The target is large ribosomal subunit protein bL25 from Ruthia magnifica subsp. Calyptogena magnifica. Its site is a surface of beta strands bordered by loops and a helix.

Target sequence: MSLTINALTRDDQGKGASHRLRRNHKIPAIVYGTGKAPRNITLDVFEITRLLENEESYTSVLDLIVDKKKEAVIIKDLQRHPAKNIVTHVDFLRINLKQAIVTSVPLHFNGEENNEAMRLGAILNQFVTSVEVSCLPTDLPHAIDVDISNLTMGEHISFTGLNIPKGVVITALTHGDIETHNRSVVAIQEPRKIAEIEEETSIIVEDENIESNNADKNKSNS

Starting minibinder, 63 residues: NREKRRFRRSTERYFNRKLRELRREIRLTRGLRKRHKFYKDLLRAHLADFQWVLDMIEEEFAR

All structures and binding effects here come from computation rather than experiment. Each variant is made from, and compared with, the best design so far, called the reference.

The first variant changes binder phenylalanine 38 to isoleucine and valine 53 to alanine. Phe38 lies against the target's Gly35–Pro38 loop, and Val53 against target Thr88 and His89. Predicted binding is far worse. No reliable pose emerges, perhaps because both side chains shrink.

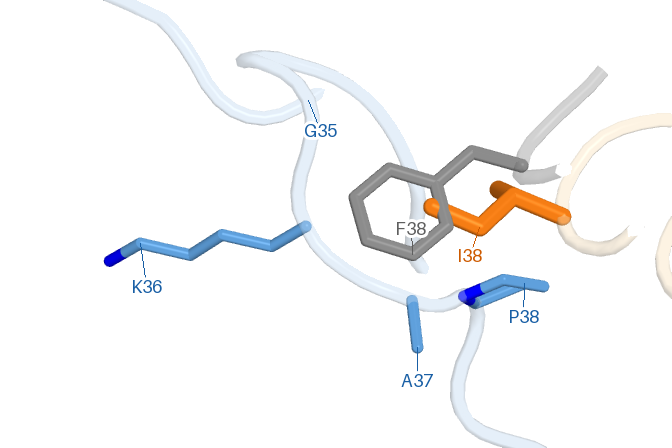
Phenylalanine 38 to isoleucine beside target Gly35–Pro38, with the old side chain gray, the new orange and the target blue. Each close-up shows one of several predicted models, with close polar atoms joined by dashes; only those that persist from model to model count as bonds in the text.

Next, phenylalanine 38 to tryptophan, at the same loop, accompanies glutamate 59 to serine. Glu59 hydrogen-bonds to target His19. This variant is predicted to bind much more weakly, and its placement is too uncertain to show why.

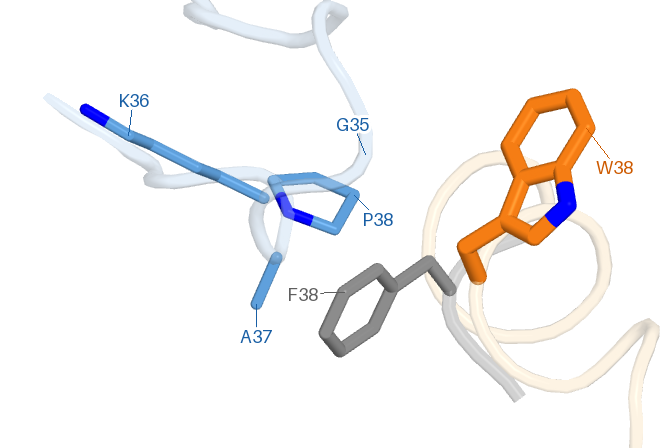
Phenylalanine 38 to tryptophan beside target Gly35–Pro38.

Arginine 35 to asparagine is paired with methionine 56 to tryptophan. Arg35 has no stable target partner, while Met56 touches target Arg22 and Thr88. The pair is predicted to bind far worse. Tryptophan may be too bulky here, but there is no dependable pose to check.

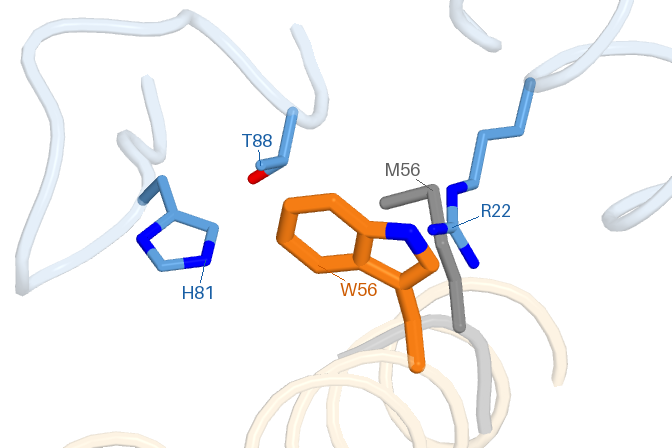
Methionine 56 to tryptophan near target Arg22, His81 and Thr88.

Threonine 11 to lysine alters a contact with target Pro82, and phenylalanine 38 to tryptophan again alters the loop contact. Binding is predicted to be worse. In a shifted pose, Lys11 hydrogen-bonds to target Gln79, Thr88 and the Arg80 backbone, and Trp38 to the target's Gly35 backbone. Binder Phe15 and Phe50 lose their packing, which may outweigh these bonds.

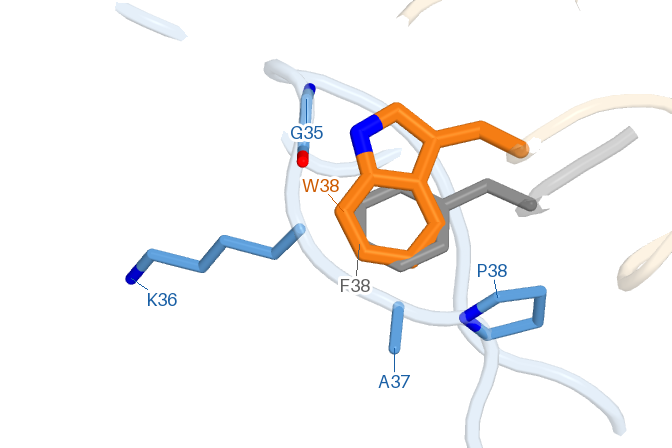
Phenylalanine 38 to tryptophan, with target Gly35–Pro38.

Another variant combines phenylalanine 38 to histidine, at the loop, with alanine 45 to leucine. Ala45 reaches only target Ile30. Predicted to bind better, this becomes the reference. His38 hydrogen-bonds to the target's Gly35 backbone, and Leu45 spans target Ile30, Pro38, Arg39 and Asn40. Leucine plausibly fills space that alanine leaves open, though either replacement could supply the gain.

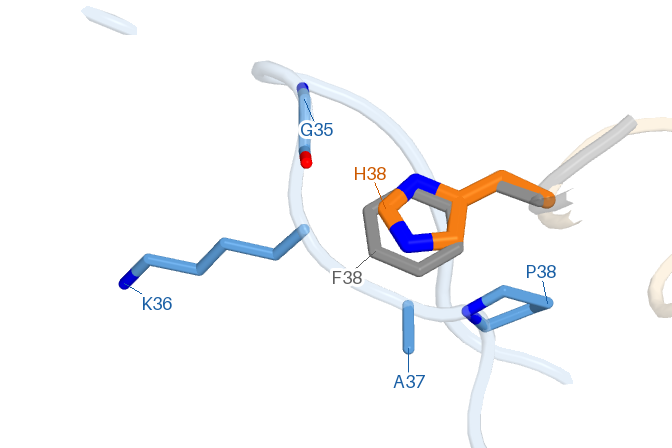
Phenylalanine 38 to histidine beside target Gly35–Pro38.

Aspartate 49 to valine comes with arginine 63 to tyrosine. Asp49 forms a salt bridge with target Arg10 and a hydrogen bond with target His89; Arg63 makes no lasting contact. The variant is predicted to bind far more weakly. Val49 retains packing against target Pro28, Ile30 and His89, and Tyr63 stays free, so the lost polar bonds are the likely cause.

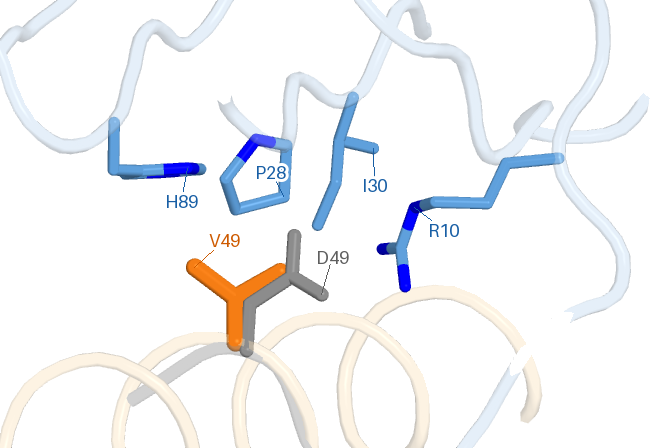
Aspartate 49 to valine near target Arg10, Pro28, Ile30 and His89, with the old binder overlaid on the new pose.

Phenylalanine 7 to tryptophan changes a neighbor of target Pro82, while leucine 45 to alanine changes the residue spanning target Ile30 and Pro38–Asn40. Weaker binding is predicted. Trp7 meets target Ala83 instead, and Ala45 keeps only target Ile30. This supports a role for leucine without isolating it.

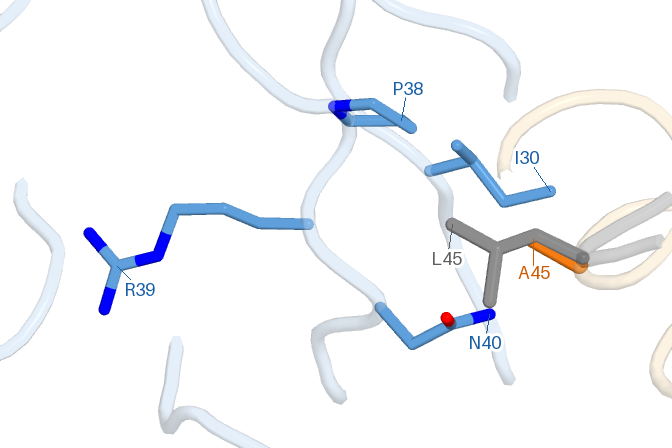
Leucine 45 to alanine near target Ile30 and Pro38–Asn40.

Isoleucine 57 to methionine joins glutamate 60 to tyrosine. Ile57 rests on target Pro82, and Glu60 bonds with target His81 and Lys84. The prediction is for much worse binding, with no trustworthy pose. Neutral tyrosine cannot form the salt bridge to the lysine, which may contribute.

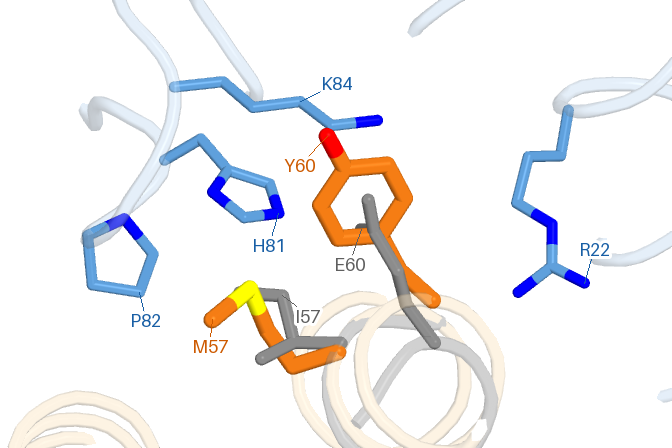
Glutamate 60 to tyrosine and isoleucine 57 to methionine near target His81, Pro82 and Lys84, overlaid on the earlier pose.

Methionine 56 to glutamate and phenylalanine 61 to isoleucine follow. Met56 touches target Arg22 and Thr88, and Phe61 target Pro82 and Ala83. This design is predicted to bind worse. Glu56 touches only the arginine, without a salt bridge, and Ile61 loses steady contact, suggesting a cost in packing.

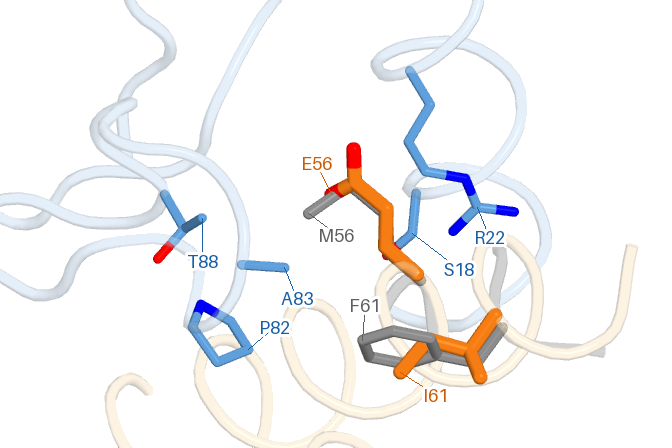
Methionine 56 to glutamate and phenylalanine 61 to isoleucine near target Arg22, Pro82, Ala83 and Thr88.

Phenylalanine 15 to tyrosine accompanies glutamate 59 to lysine. In this reference, Phe15 grazes target Gln79 and Glu59 forms a salt bridge with target Arg22. Predicted binding weakens. Tyr15 remains marginal, while Lys59 hydrogen-bonds to target His19, probably a poor exchange for the charge pair.

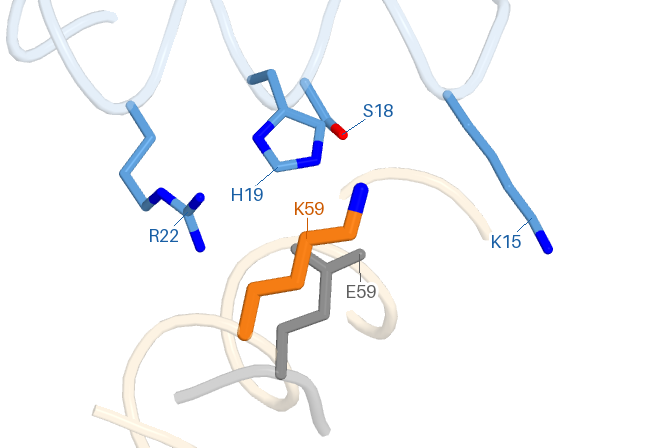
Glutamate 59 to lysine near target His19 and Arg22.

Leucine 42 to threonine is tried with glutamate 59 to glutamine. Leu42 sits against target Tyr32 and Pro38, and Glu59 pairs with target Arg22. The result is predicted to bind far worse. Thr42 keeps the same neighbors but offers less nonpolar surface, and Gln59 trades the salt bridge for a hydrogen bond to target His19. Both may matter.

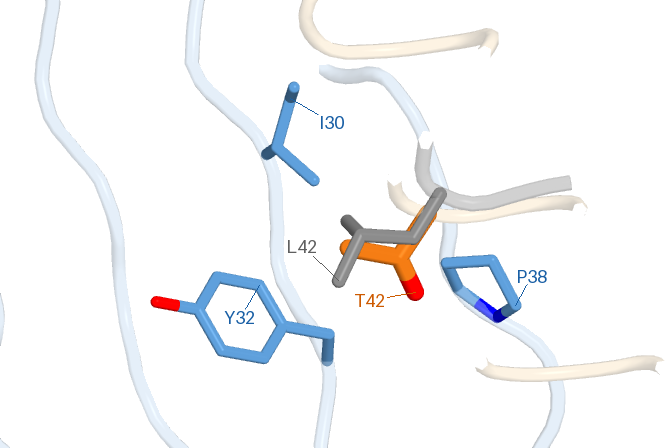
Leucine 42 to threonine near target Ile30, Tyr32 and Pro38.

Glycine 31 to lysine and arginine 33 to glycine affect binder loop residues without stable target contacts. The variant is predicted to bind more tightly and becomes the reference. Neither new residue engages the target, but the pose shifts: binder Arg6 gains target Pro82, and binder Phe7 gains target His81 and Thr88, while binder Thr11, Phe50 and Val53 lose contacts. Moving the flexible glycine may let the helices settle differently.

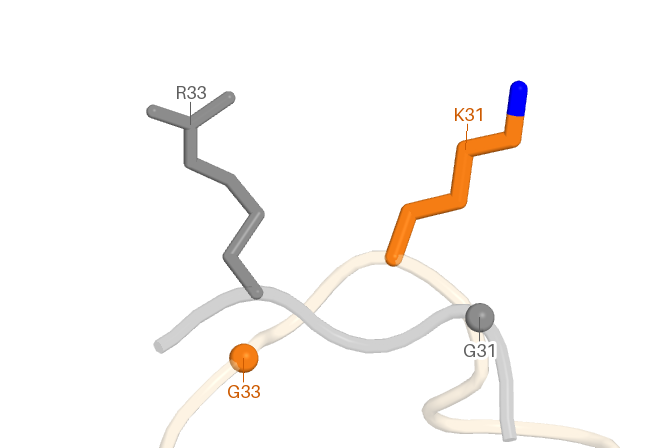
Glycine 31 to lysine and arginine 33 to glycine, with the old binder overlaid on the new pose and no target residue nearby.

Serine 10 to alanine is combined with methionine 56 to tryptophan. Ser10 brushes target Gln79, Arg80 and Pro82; Met56 now touches only target Arg22. Much weaker binding is predicted. The binder adopts a different pose, with Ala10 free and Trp56 on the target's Gly35–Pro38 loop, again suggesting that tryptophan fits poorly in methionine's place.

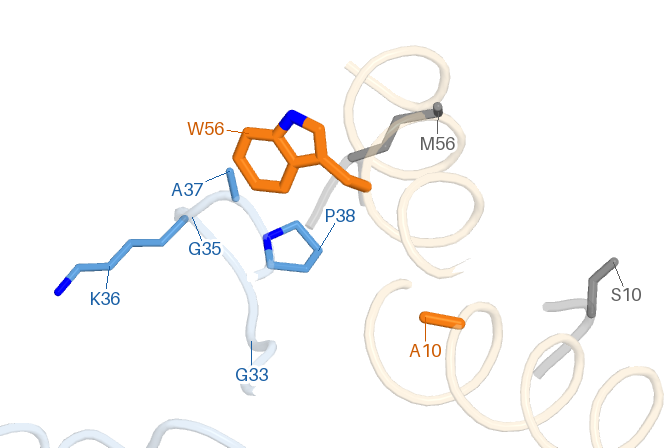
Methionine 56 to tryptophan and serine 10 to alanine, with target Gly35–Pro38 and the old binder overlaid on the new pose.

Phenylalanine 15 to tyrosine now accompanies aspartate 49 to leucine. Both old residues contact target His89, and Asp49 also pairs with target Arg10. This variant is predicted to bind far worse. Tyr15 makes only glancing contact. Leu49, like valine earlier, preserves packing without the polar bonds, so nonpolar contact alone seems insufficient here.

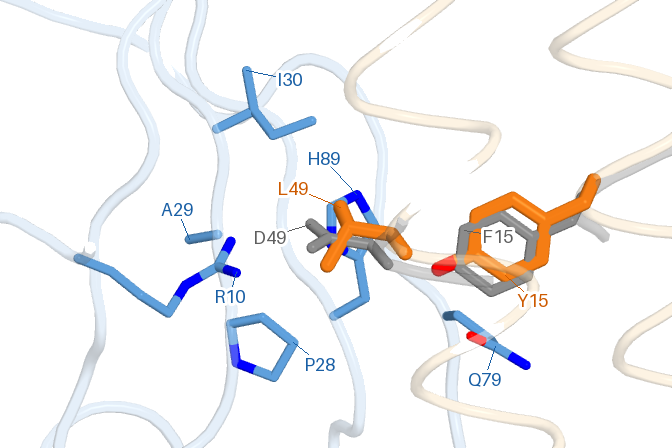
Aspartate 49 to leucine and phenylalanine 15 to tyrosine near target Arg10, Ile30, Gln79 and His89.

Phenylalanine 15 to tyrosine, at target His89, is also paired with leucine 42 to phenylalanine, at target Tyr32 and Pro38. Binding is predicted to be much weaker. Phe42 loses the proline, Tyr15 only skims the target, and a shifted pose takes binder Arg6 and Phe7 off target Pro82. Either larger side chain could disturb the fit.

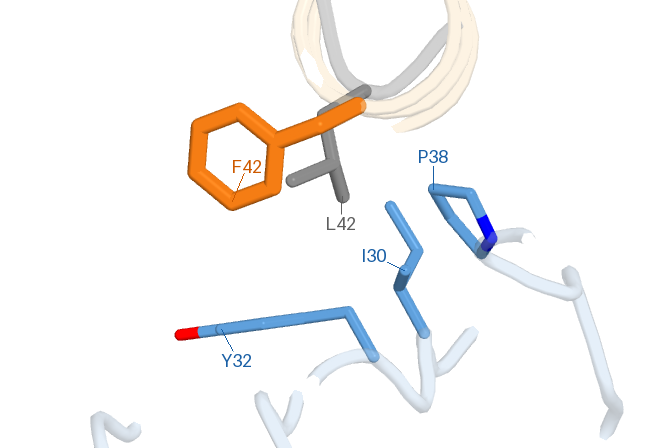
Leucine 42 to phenylalanine near target Ile30, Tyr32 and Pro38.

Arginine 17 to valine comes with leucine 42 to tyrosine. Arg17 forms a salt bridge with target Asp77, and Leu42 touches target Tyr32 and Pro38. The design is predicted to bind far more weakly. Tyr42 adds target Ile30 and a hydrogen bond to target Asp91, but Val17 loses contact and the pose shifts. The missing bridge, the ring's bulk or both may outweigh the additions.

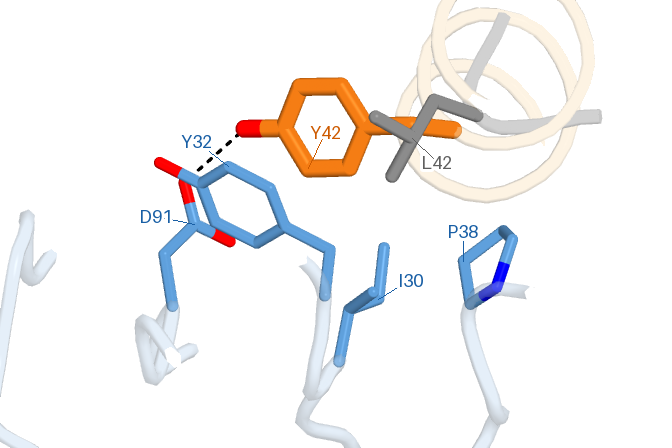
Leucine 42 to tyrosine near target Ile30, Tyr32, Pro38 and Asp91.

The best design carries glycine 31 to lysine, arginine 33 to glycine, phenylalanine 38 to histidine and alanine 45 to leucine. It is predicted to bind far better than the start, with a confidently modelled interface.

Final sequence: NREKRRFRRSTERYFNRKLRELRREIRLTRKLGKRHKHYKDLLRLHLADFQWVLDMIEEEFAR

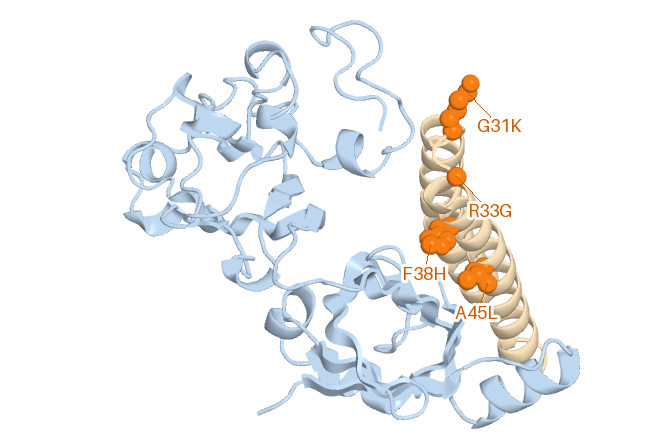
The final complex, with the target pale blue, the binder pale orange and the replaced side chains as orange spheres.

The predictions favor a binder whose second helix lays medium-sized nonpolar side chains, Leu42 and Leu45, across target Ile30, Tyr32 and Pro38, with binder His38 against the adjoining loop. Binder Trp52, never varied, and the flexible Met56 cover the target helix around Arg22. On the binder's first helix, aromatic Phe7, Tyr14 and Phe15 meet the surface around target Gln79, Pro82 and His89, in the pose seen with Lys31 and Gly33 in the binder loop.

They also favor complementary charges: binder Asp49, Glu59 and Glu60 face target Arg10, Arg22 and Lys84, respectively, while binder Arg17 and Lys18 face target Asp77. Because replacements come in pairs, individual lessons remain inferences. With that caution, the predictions argue against nonpolar residues at binder position 49, threonine or aromatic rings at 42, tryptophan at 56, tyrosine at 15, and giving up a salt bridge for a hydrogen bond.